# Side-chain replacements in a minibinder for the head-to-tail stopper

The target is the head-to-tail stopper: MPLGYTTRIEIVKPGRKTDPYNPGGAVLDWSPEAVTVVPVERLVSVQPNAQTETADHRVLLTSGWLLVTPPGMDLPLSAIDRVRFAGREVQVDGDVARWPHPTKPGGVHHVEAQLTAVSG

The starting binder: ELVLNFKEPLSPAMEEYVADVLEALDKKYLPELGKEAREIRAKRLVKYVEMLRVREKNGKTLYRLRFKNGEEKDYYFDLQ

The predicted pose of the binder on its target:
């Protein structure tokens, strides 16, 4: 089945602030004044992972999604960033996979990222 | 290191990625094949690839393919 690239996303990049318990280190700042919101002009695919049915037949709310860019599209997404789509804000779970382009040196063929609810 | 496992259906992007990798490797290692033959061969072979590992090392991209018959092949592509 063809993958549909129909989802508009924004990338939310955190700011930095001084860690009061470790002044040489930095802590991520998610306040609205500190974040940078990057709208992504091209549409991507964001689809829920498989849902689990409970014994009482309730469908659990999806807590995970797979983001996939179309071929030829890189994405300025880092593993610490968040993604906004469809009125929700989620975080990257694990690494952002940048699949190397097989014919363009240093290029990216496409990007995949697992997304999950912001931990909290 | 990036690894594709073909046990579940691939998205169109991942299917196209594997085909593009196979075509690029054929272009490098079987240059006598024409473009149309490479495209046809790549689309056919995607169905037989069980795993693709991609790793960047020393300015090169290493592709390791495992086919359903158990054969494995290593290919290098220079990043420039």
């Amino acid at each position: 089945m063809p993958l549909g690239y129909t989802t508009r996303i924004e990338i939310v990049k955190p700011g930095r602030k001084t860690d009061p318990y470790n002044p040489g280190g930095a802590v991520l700042d998610w306040s609205p004044e500190a974040v940078t919101v990057v709208p992504v002009e091209r549409l991507v695919s964001v689809q829920p992972n498989a849902q689990t049915e409970t014994a009482d037949h309730r469908v659990l709310l999806t807590s995970g999604w797979l983001l996939v860019t179309p071929p030829g599209m890189d994405l300025p997404l880092s593993a610490i960033d968040r993604v906004r789509f469809a009125g929700r804000e989620v975080q990257v779970d694990g690494d952002v996979a940048r699949w190397p382009h097989p014919t363009k040196p240093g290029g990216v063929h496409h990007v995949e990222a697992q997304l999950t609810a912001v931990s909290g | 290191e990036l690894v594709l496992n073909f046990k579940e259906p691939l998205s169109p992007a991942m299917e196209e990625y594997v085909a593009d990798v196979l075509e690029a490797l054929d272009k490098k290692y079987l240059p006598e094949l024409g473009k149309e033959a490479r495209e046809i061969r790549a689309k056919r072979l995607v169905k037989y690839v069980e795993m693709l590992r991609v790793r960047e090392k020393n300015g090169k991209t290493l592709y390791r393919l495992r086919f359903k018959n158990g054969e494995e092949k290593d290919y290098y592509f220079d990043l420039q």

All structures and outcomes here are computed predictions, plausible but never measured.

## Met14→Tyr/Val21→Met

Both positions lie in the binder's first helix, where Met14 rests against target Trp99 and Glu112, and Val21 against target Pro102. Given these replacements, the variant is expected to fall far short of its parent, the starting design, in binding. No reliable complex emerges, so the parent stays. Both new side chains are larger and may crowd the interface, but either could be responsible.

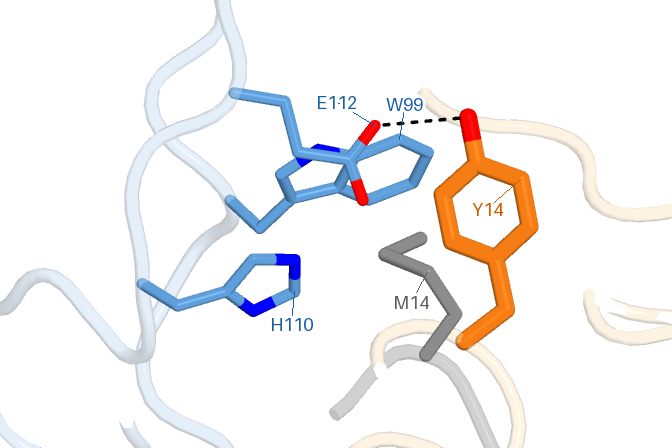
Met14→Tyr, with the old side chain gray, the new one orange, and target Trp99, His110 and Glu112 blue. Throughout, dashed lines are the polar contacts of just the one model drawn; the discussion ignores those that don't recur across predictions.

## Tyr63→Ile

Tyr63, on the binder's third strand, grazes target Pro100, His101 and Pro102. The model says isoleucine weakens the interface, and it is dropped. Ile63 makes no lasting target contact, probably because it lacks the reach of an aromatic ring.

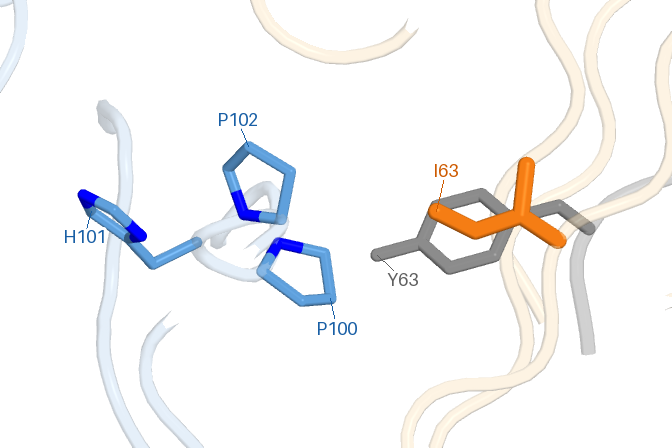
Tyr63→Ile beside target Pro100, His101 and Pro102.

## Tyr17→Trp

Tyr17, in the binder's first helix, nestles against target Trp99, His109 and His110 and hydrogen-bonds to the backbone of target Pro100. What happens to predicted binding with tryptophan is that it goes down sharply, so tyrosine stays. The variant has no convincing bound position. Tryptophan is bulkier and has no hydroxyl, so it may spoil both the fit and the hydrogen bond.

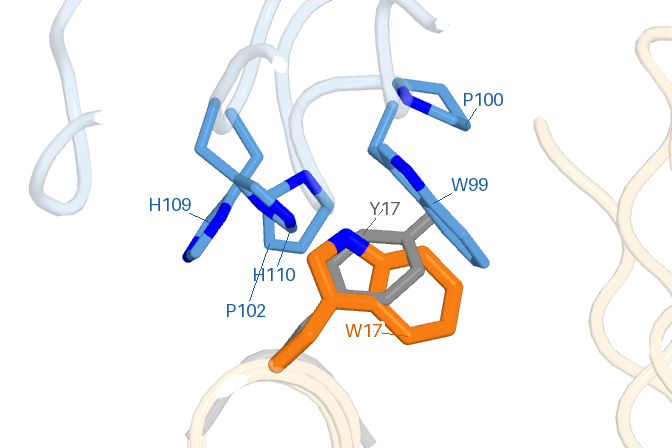
Tyr17→Trp among target Trp99, Pro100, His109 and His110.

## Ser11→Glu/Ala13→Leu

Binder Ser11 sits in a loop without consistent target contact, while Ala13 in the first helix brushes target Val68 and His110. Relative to the parent, the pair is likely very detrimental to binding, and it is discarded. With no dependable complex to inspect, neither the added charge nor the added bulk can be singled out.

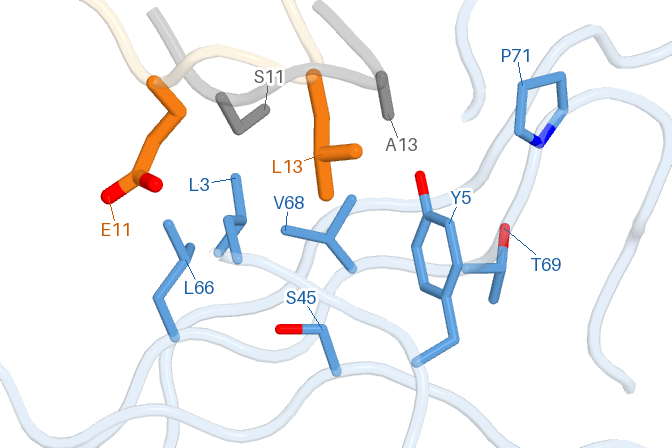
Ser11→Glu/Ala13→Leu near target Leu3, Tyr5, Val68 and Pro71.

## Leu4→Ile/Leu79→Asp

Leu4, on the binder's first strand, just reaches target Trp99, and binder loop residue Leu79 skims target Pro105 and Gly106. Put simply, the pair is predicted to make this binder stick about as tightly as before, and it is not kept.

Ile4 now leans on target Trp99, while Asp79 meets target Pro105 and hydrogen-bonds to the Gly106 backbone. Binder Tyr63 gains hydrogen bonds to the target backbone at Pro100 and His101, but binder Met14 loses target Glu112. Extra contacts need not add up to a better design.

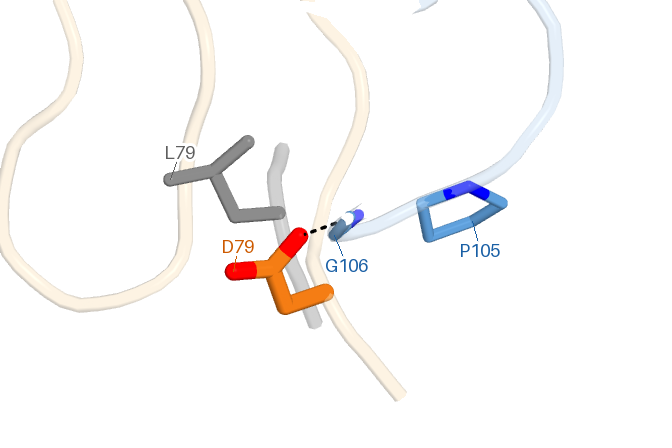
Leu79→Asp beside target Pro105 and Gly106.

## Asp20→Ser/Val54→Gly

Asp20, in the binder's first helix, touches and hydrogen-bonds to target His109. Val54, on its second strand, lies against target Trp99 and Pro100. Given both replacements, the variant is expected to bind far less well than the parent, which stays. The model finds no trustworthy complex. Glycine removes a hydrophobic side chain and may loosen the strand, while serine may not reach the histidine, but their effects cannot be separated.

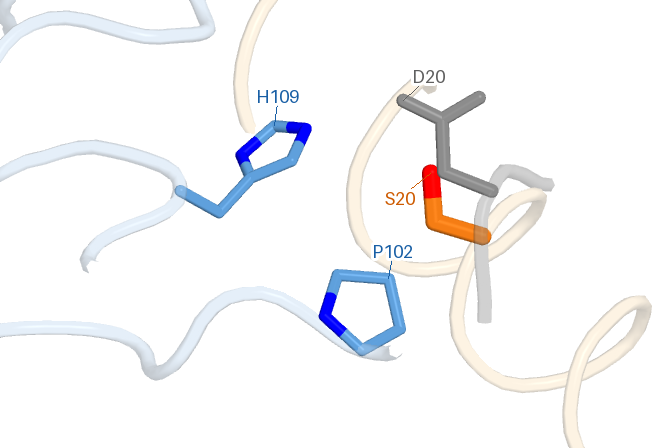
Asp20→Ser near target Pro102 and His109.

## Leu2→Trp/Tyr63→Gln

Leu2, on the binder's first strand, contacts target Trp99, and binder Tyr63 lightly touches target Pro100 through Pro102. The model says this pair greatly weakens the interface, so neither is retained. No credible binding arrangement remains. Tryptophan may be too large here, glutamine may be a poor substitute for the ring, or both.

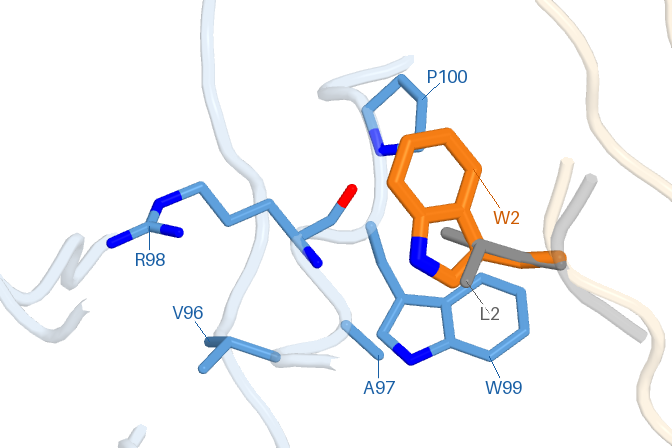
Leu2→Trp, with the variant overlaid on the parent's pose, near target Ala97, Arg98 and Trp99.

## Tyr17→Glu

Binder Tyr17 holds its ring against target Trp99, His109 and His110 while bonding to the Pro100 backbone. With glutamate, predicted binding goes down steeply, and the parent stands. The binder cannot be placed with confidence. Presumably a charged, flexible side chain is costly to bury and cannot supply the ring's broad surface.

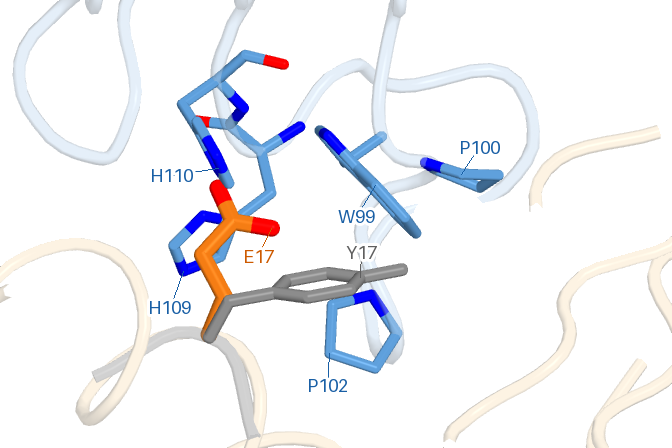
Tyr17→Glu, with the variant overlaid on the parent's pose, among target Trp99, Pro100, His109 and His110.

## Leu79→Asn

Binder Leu79 has only glancing contact with the target loop at Pro105 and Gly106. Asparagine is likely beneficial for binding, and this variant becomes the parent.

Asn79 settles against target Pro105. Binder Tyr63 gains hydrogen bonds to the target backbone at Pro100 and His101, and binder Tyr75 gains one at Pro102. A small polar residue may let this edge of the binder seat better. The Tyr63 bonds also appear with Leu4→Ile/Leu79→Asp, so they seem insufficient to explain the gain.

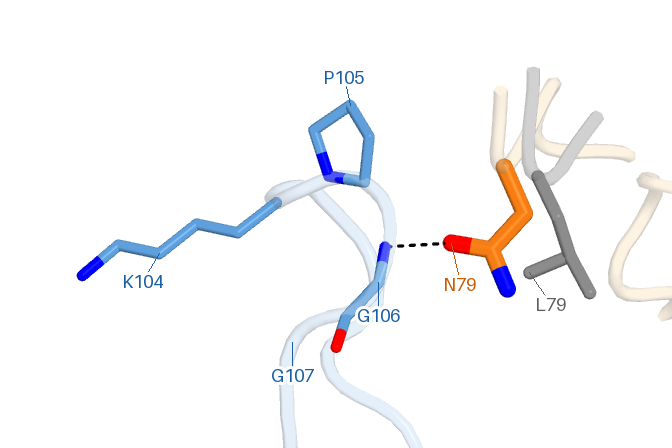
Leu79→Asn along target Lys104, Pro105, Gly106 and Gly107.

## Tyr75→Phe

Tyr75, on the binder's fourth strand, rests on target Pro102 and hydrogen-bonds to its backbone. Put simply, phenylalanine is predicted to make the binder stick less tightly, so tyrosine is retained.

Phe75 has no persistent target contact. Binder Tyr63 loses its bonds to the target backbone and binder Phe77 loses target Thr103, although binder Ala24 now meets target Pro102. Since only a hydroxyl is removed, its hydrogen bond probably helps position the neighboring residues too.

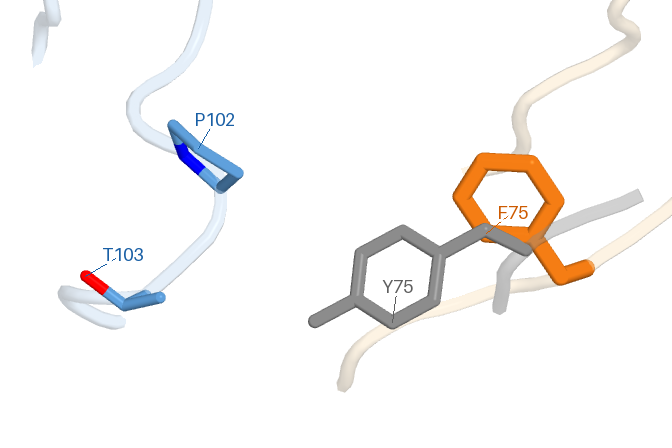
Tyr75→Phe beside target Pro102 and Thr103.

## Ala13→Ser/Tyr63→Phe

Binder Ala13 grazes target Tyr5, Val68, His110 and Glu112. Binder Tyr63 touches target Pro102 and bonds to the Pro100 and His101 backbone. Given these replacements, the variant is expected to roughly equal the parent in binding, and it is not adopted.

Ser13 contacts target Val68 and hydrogen-bonds to Glu112, Phe63 lies against target Pro100 and Pro102, and binder Asn79 loses target Pro105. The ring may be what matters most at position 63, or serine's new bond may offset those lost.

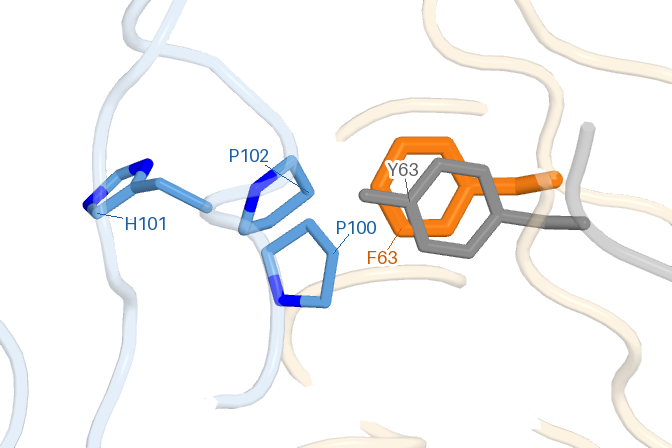
Tyr63→Phe beside target Pro100, His101 and Pro102.

## Asp20→Met/Phe77→Leu

Binder Asp20 touches and hydrogen-bonds to target His109, while Phe77, on the binder's fourth strand, spans target Pro102 through Pro105. The model says the pair strengthens the interface, making this the new parent.

Met20 bridges target Pro102 and His109, and Leu77 keeps target Thr103. Binder Leu2 and Leu4 pick up target Ala97 and Trp99, respectively, and binder Ser11 bonds to target Glu112. Binder Met14, Tyr63 and Tyr75 give up some interactions. Methionine's long, nonpolar chain plausibly suits the proline and histidine rings, though this variant alone cannot apportion the credit.

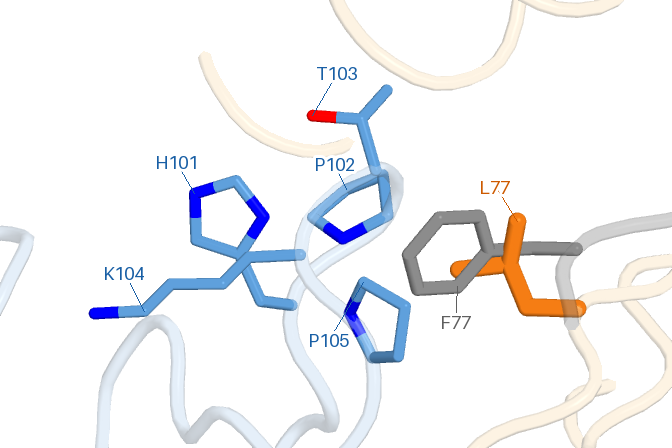
Phe77→Leu along target His101 through Pro105.

## Tyr17→Asp/Leu77→Lys

Binder Tyr17 now contacts target Trp99, Pro100, Pro102, His109 and His110, and binder Leu77 touches target Thr103. Relative to the parent, these replacements are likely very detrimental to binding, and both are dropped. No well-defined complex is predicted. Losing Tyr17 could be enough, judging by its earlier replacements, but the lysine may contribute.

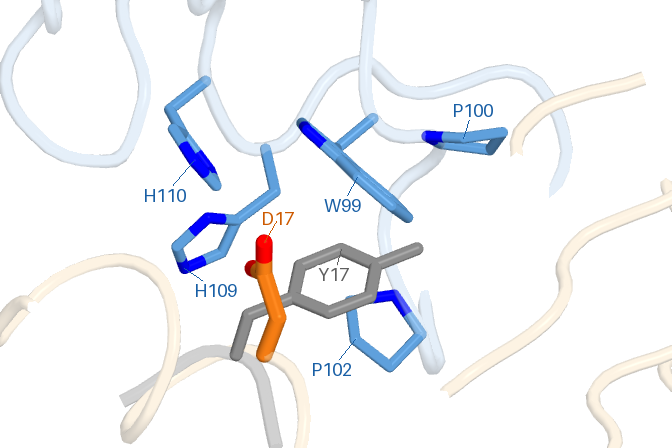
Tyr17→Asp, with the variant overlaid on the parent's pose, among target Trp99, Pro100, Pro102, His109 and His110.

## Phe6→Met/Ala13→Ile

Binder loop residue Phe6 has no regular target partner, while binder Ala13 now sits against target Pro71 and His110. Put simply, the pair makes the modelled binder stick more tightly, and both replacements pass into the new parent.

Met6 also lacks a partner, but Ile13 reaches target Val68, Pro71, His109 and His110. Binder Asn79 gains target Gly106, while binder Leu4, Ser11 and Glu16 lose contacts. Isoleucine may fill space that alanine leaves open, although an indirect effect of Met6 remains possible. The earlier Leu13 variant differs in side-chain shape, accompanying replacement and parent, so it is no clean comparison.

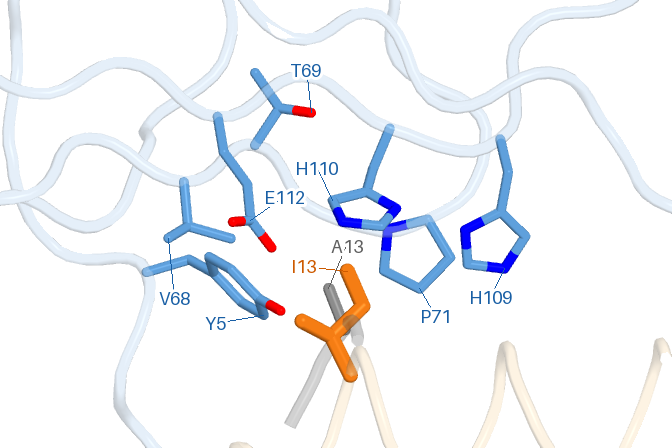
Ala13→Ile among target Val68, Pro71, His109 and His110.

## Glu16→Arg

Glu16, in the binder's first helix, only brushes target Pro71. Given arginine here, the variant is expected to fall short of the parent in binding, so glutamate stays. Arg16 finds no stable target contact, and binder Tyr63 trades packing against target His101 for a bond to the Pro100 backbone. The charge reversal may matter, but these contacts do not explain the decline.

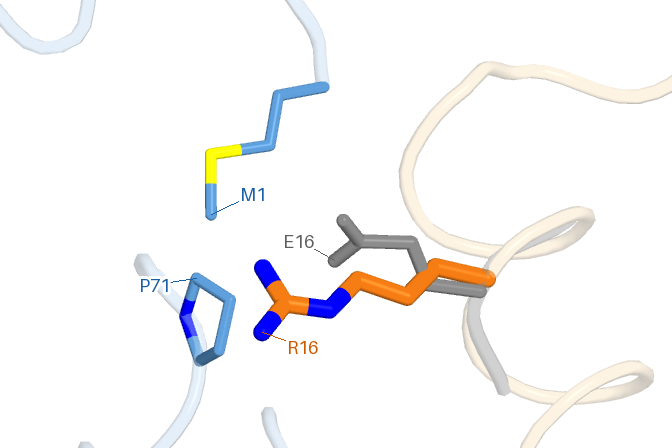
Glu16→Arg with target Met1 and Pro71.

## Val49→Leu/Glu56→Gln

Binder loop residue Val49 makes no sustained target contact, and Glu56, on the binder's second strand, leans on target Pro100. The model says the pair weakens the interface, and the parent is kept.

Leu49 remains unengaged and Gln56 still meets target Pro100. However, binder Tyr17 loses target Pro102, binder Thr61 loses target Pro100, and binder Tyr63 loses its bond to target His101. Either replacement may shift how the binder sits.

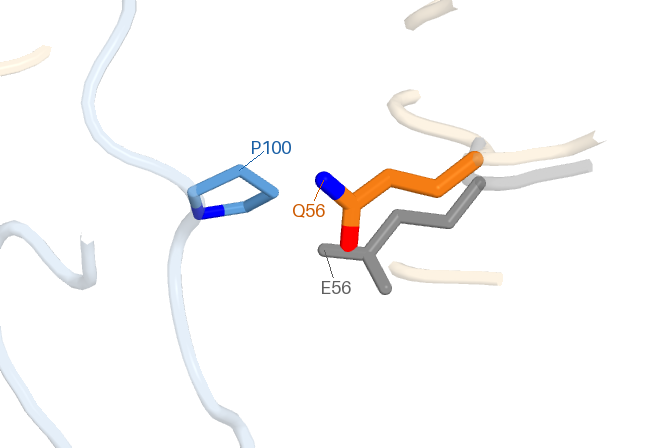
Glu56→Gln beside target Pro100.

## Met20→Asp

Binder Met20 lies across target Pro102 and His109, and this replacement restores the starting residue. What happens to predicted binding is that it goes down, so methionine stays.

Asp20 regains the hydrogen bond to target His109 but lacks methionine's packing. Binder Ile13 loses target His109, and binder Tyr17 and Tyr63 rearrange their contacts. Because position 20 changes alone, this suggests that nonpolar coverage is worth more here than the hydrogen bond.

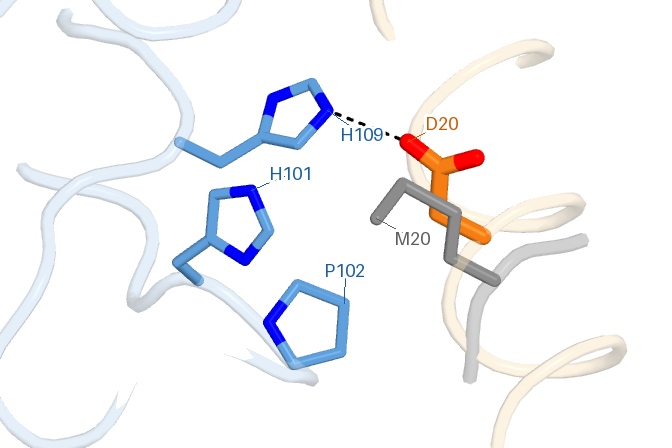
Met20→Asp near target His101, Pro102 and His109.

## The best design: Phe6→Met/Ala13→Ile/Asp20→Met/Phe77→Leu/Leu79→Asn

This design has a confidently modelled interface and is predicted to bind far better than the starting binder.

Its sequence: ELVLNMKEPLSPIMEEYVAMVLEALDKKYLPELGKEAREIRAKRLVKYVEMLRVREKNGKTLYRLRFKNGEEKDYYLDNQ

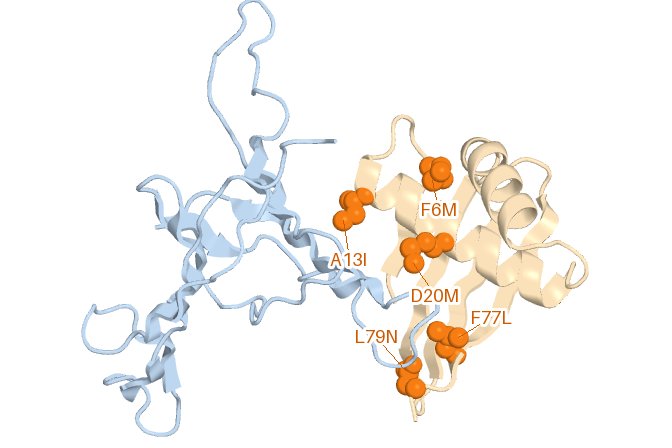
The whole final complex, with the target pale blue, the binder pale orange, and side chains that differ from the start as orange spheres.

## What this target wants from a binder

The predictions favor a binder that covers target Trp99, Pro100, Pro102 and His109 with nonpolar and aromatic side chains, while tyrosines hydrogen-bond to the target backbone from Pro100 to Pro102.

On the binder's helix, that means tyrosine at 17 and methionine rather than aspartate at 20, supported by Met14 and Val21. Ile13 extends the patch toward target Val68 and Pro71, though its apparent benefit comes together with Met6.

On the binder's strands, the predictions favor an aromatic ring at 63 and the tyrosine hydroxyl at 75. Leu2, Val54, Glu56 and Thr61 cover the target's Trp99–Pro100 stretch, and binder Leu77 meets target Thr103 and Pro105. At binder loop position 79, asparagine is preferred to leucine.

The predictions argue most strongly against replacing binder Tyr17, and also against Ile63, Phe75 and Arg16. Enlarging binder positions 2, 14 or 21, or putting glycine at 54, looks risky too, as do Ser11→Glu/Ala13→Leu and Val49→Leu/Glu56→Gln, but that evidence comes only from paired replacements.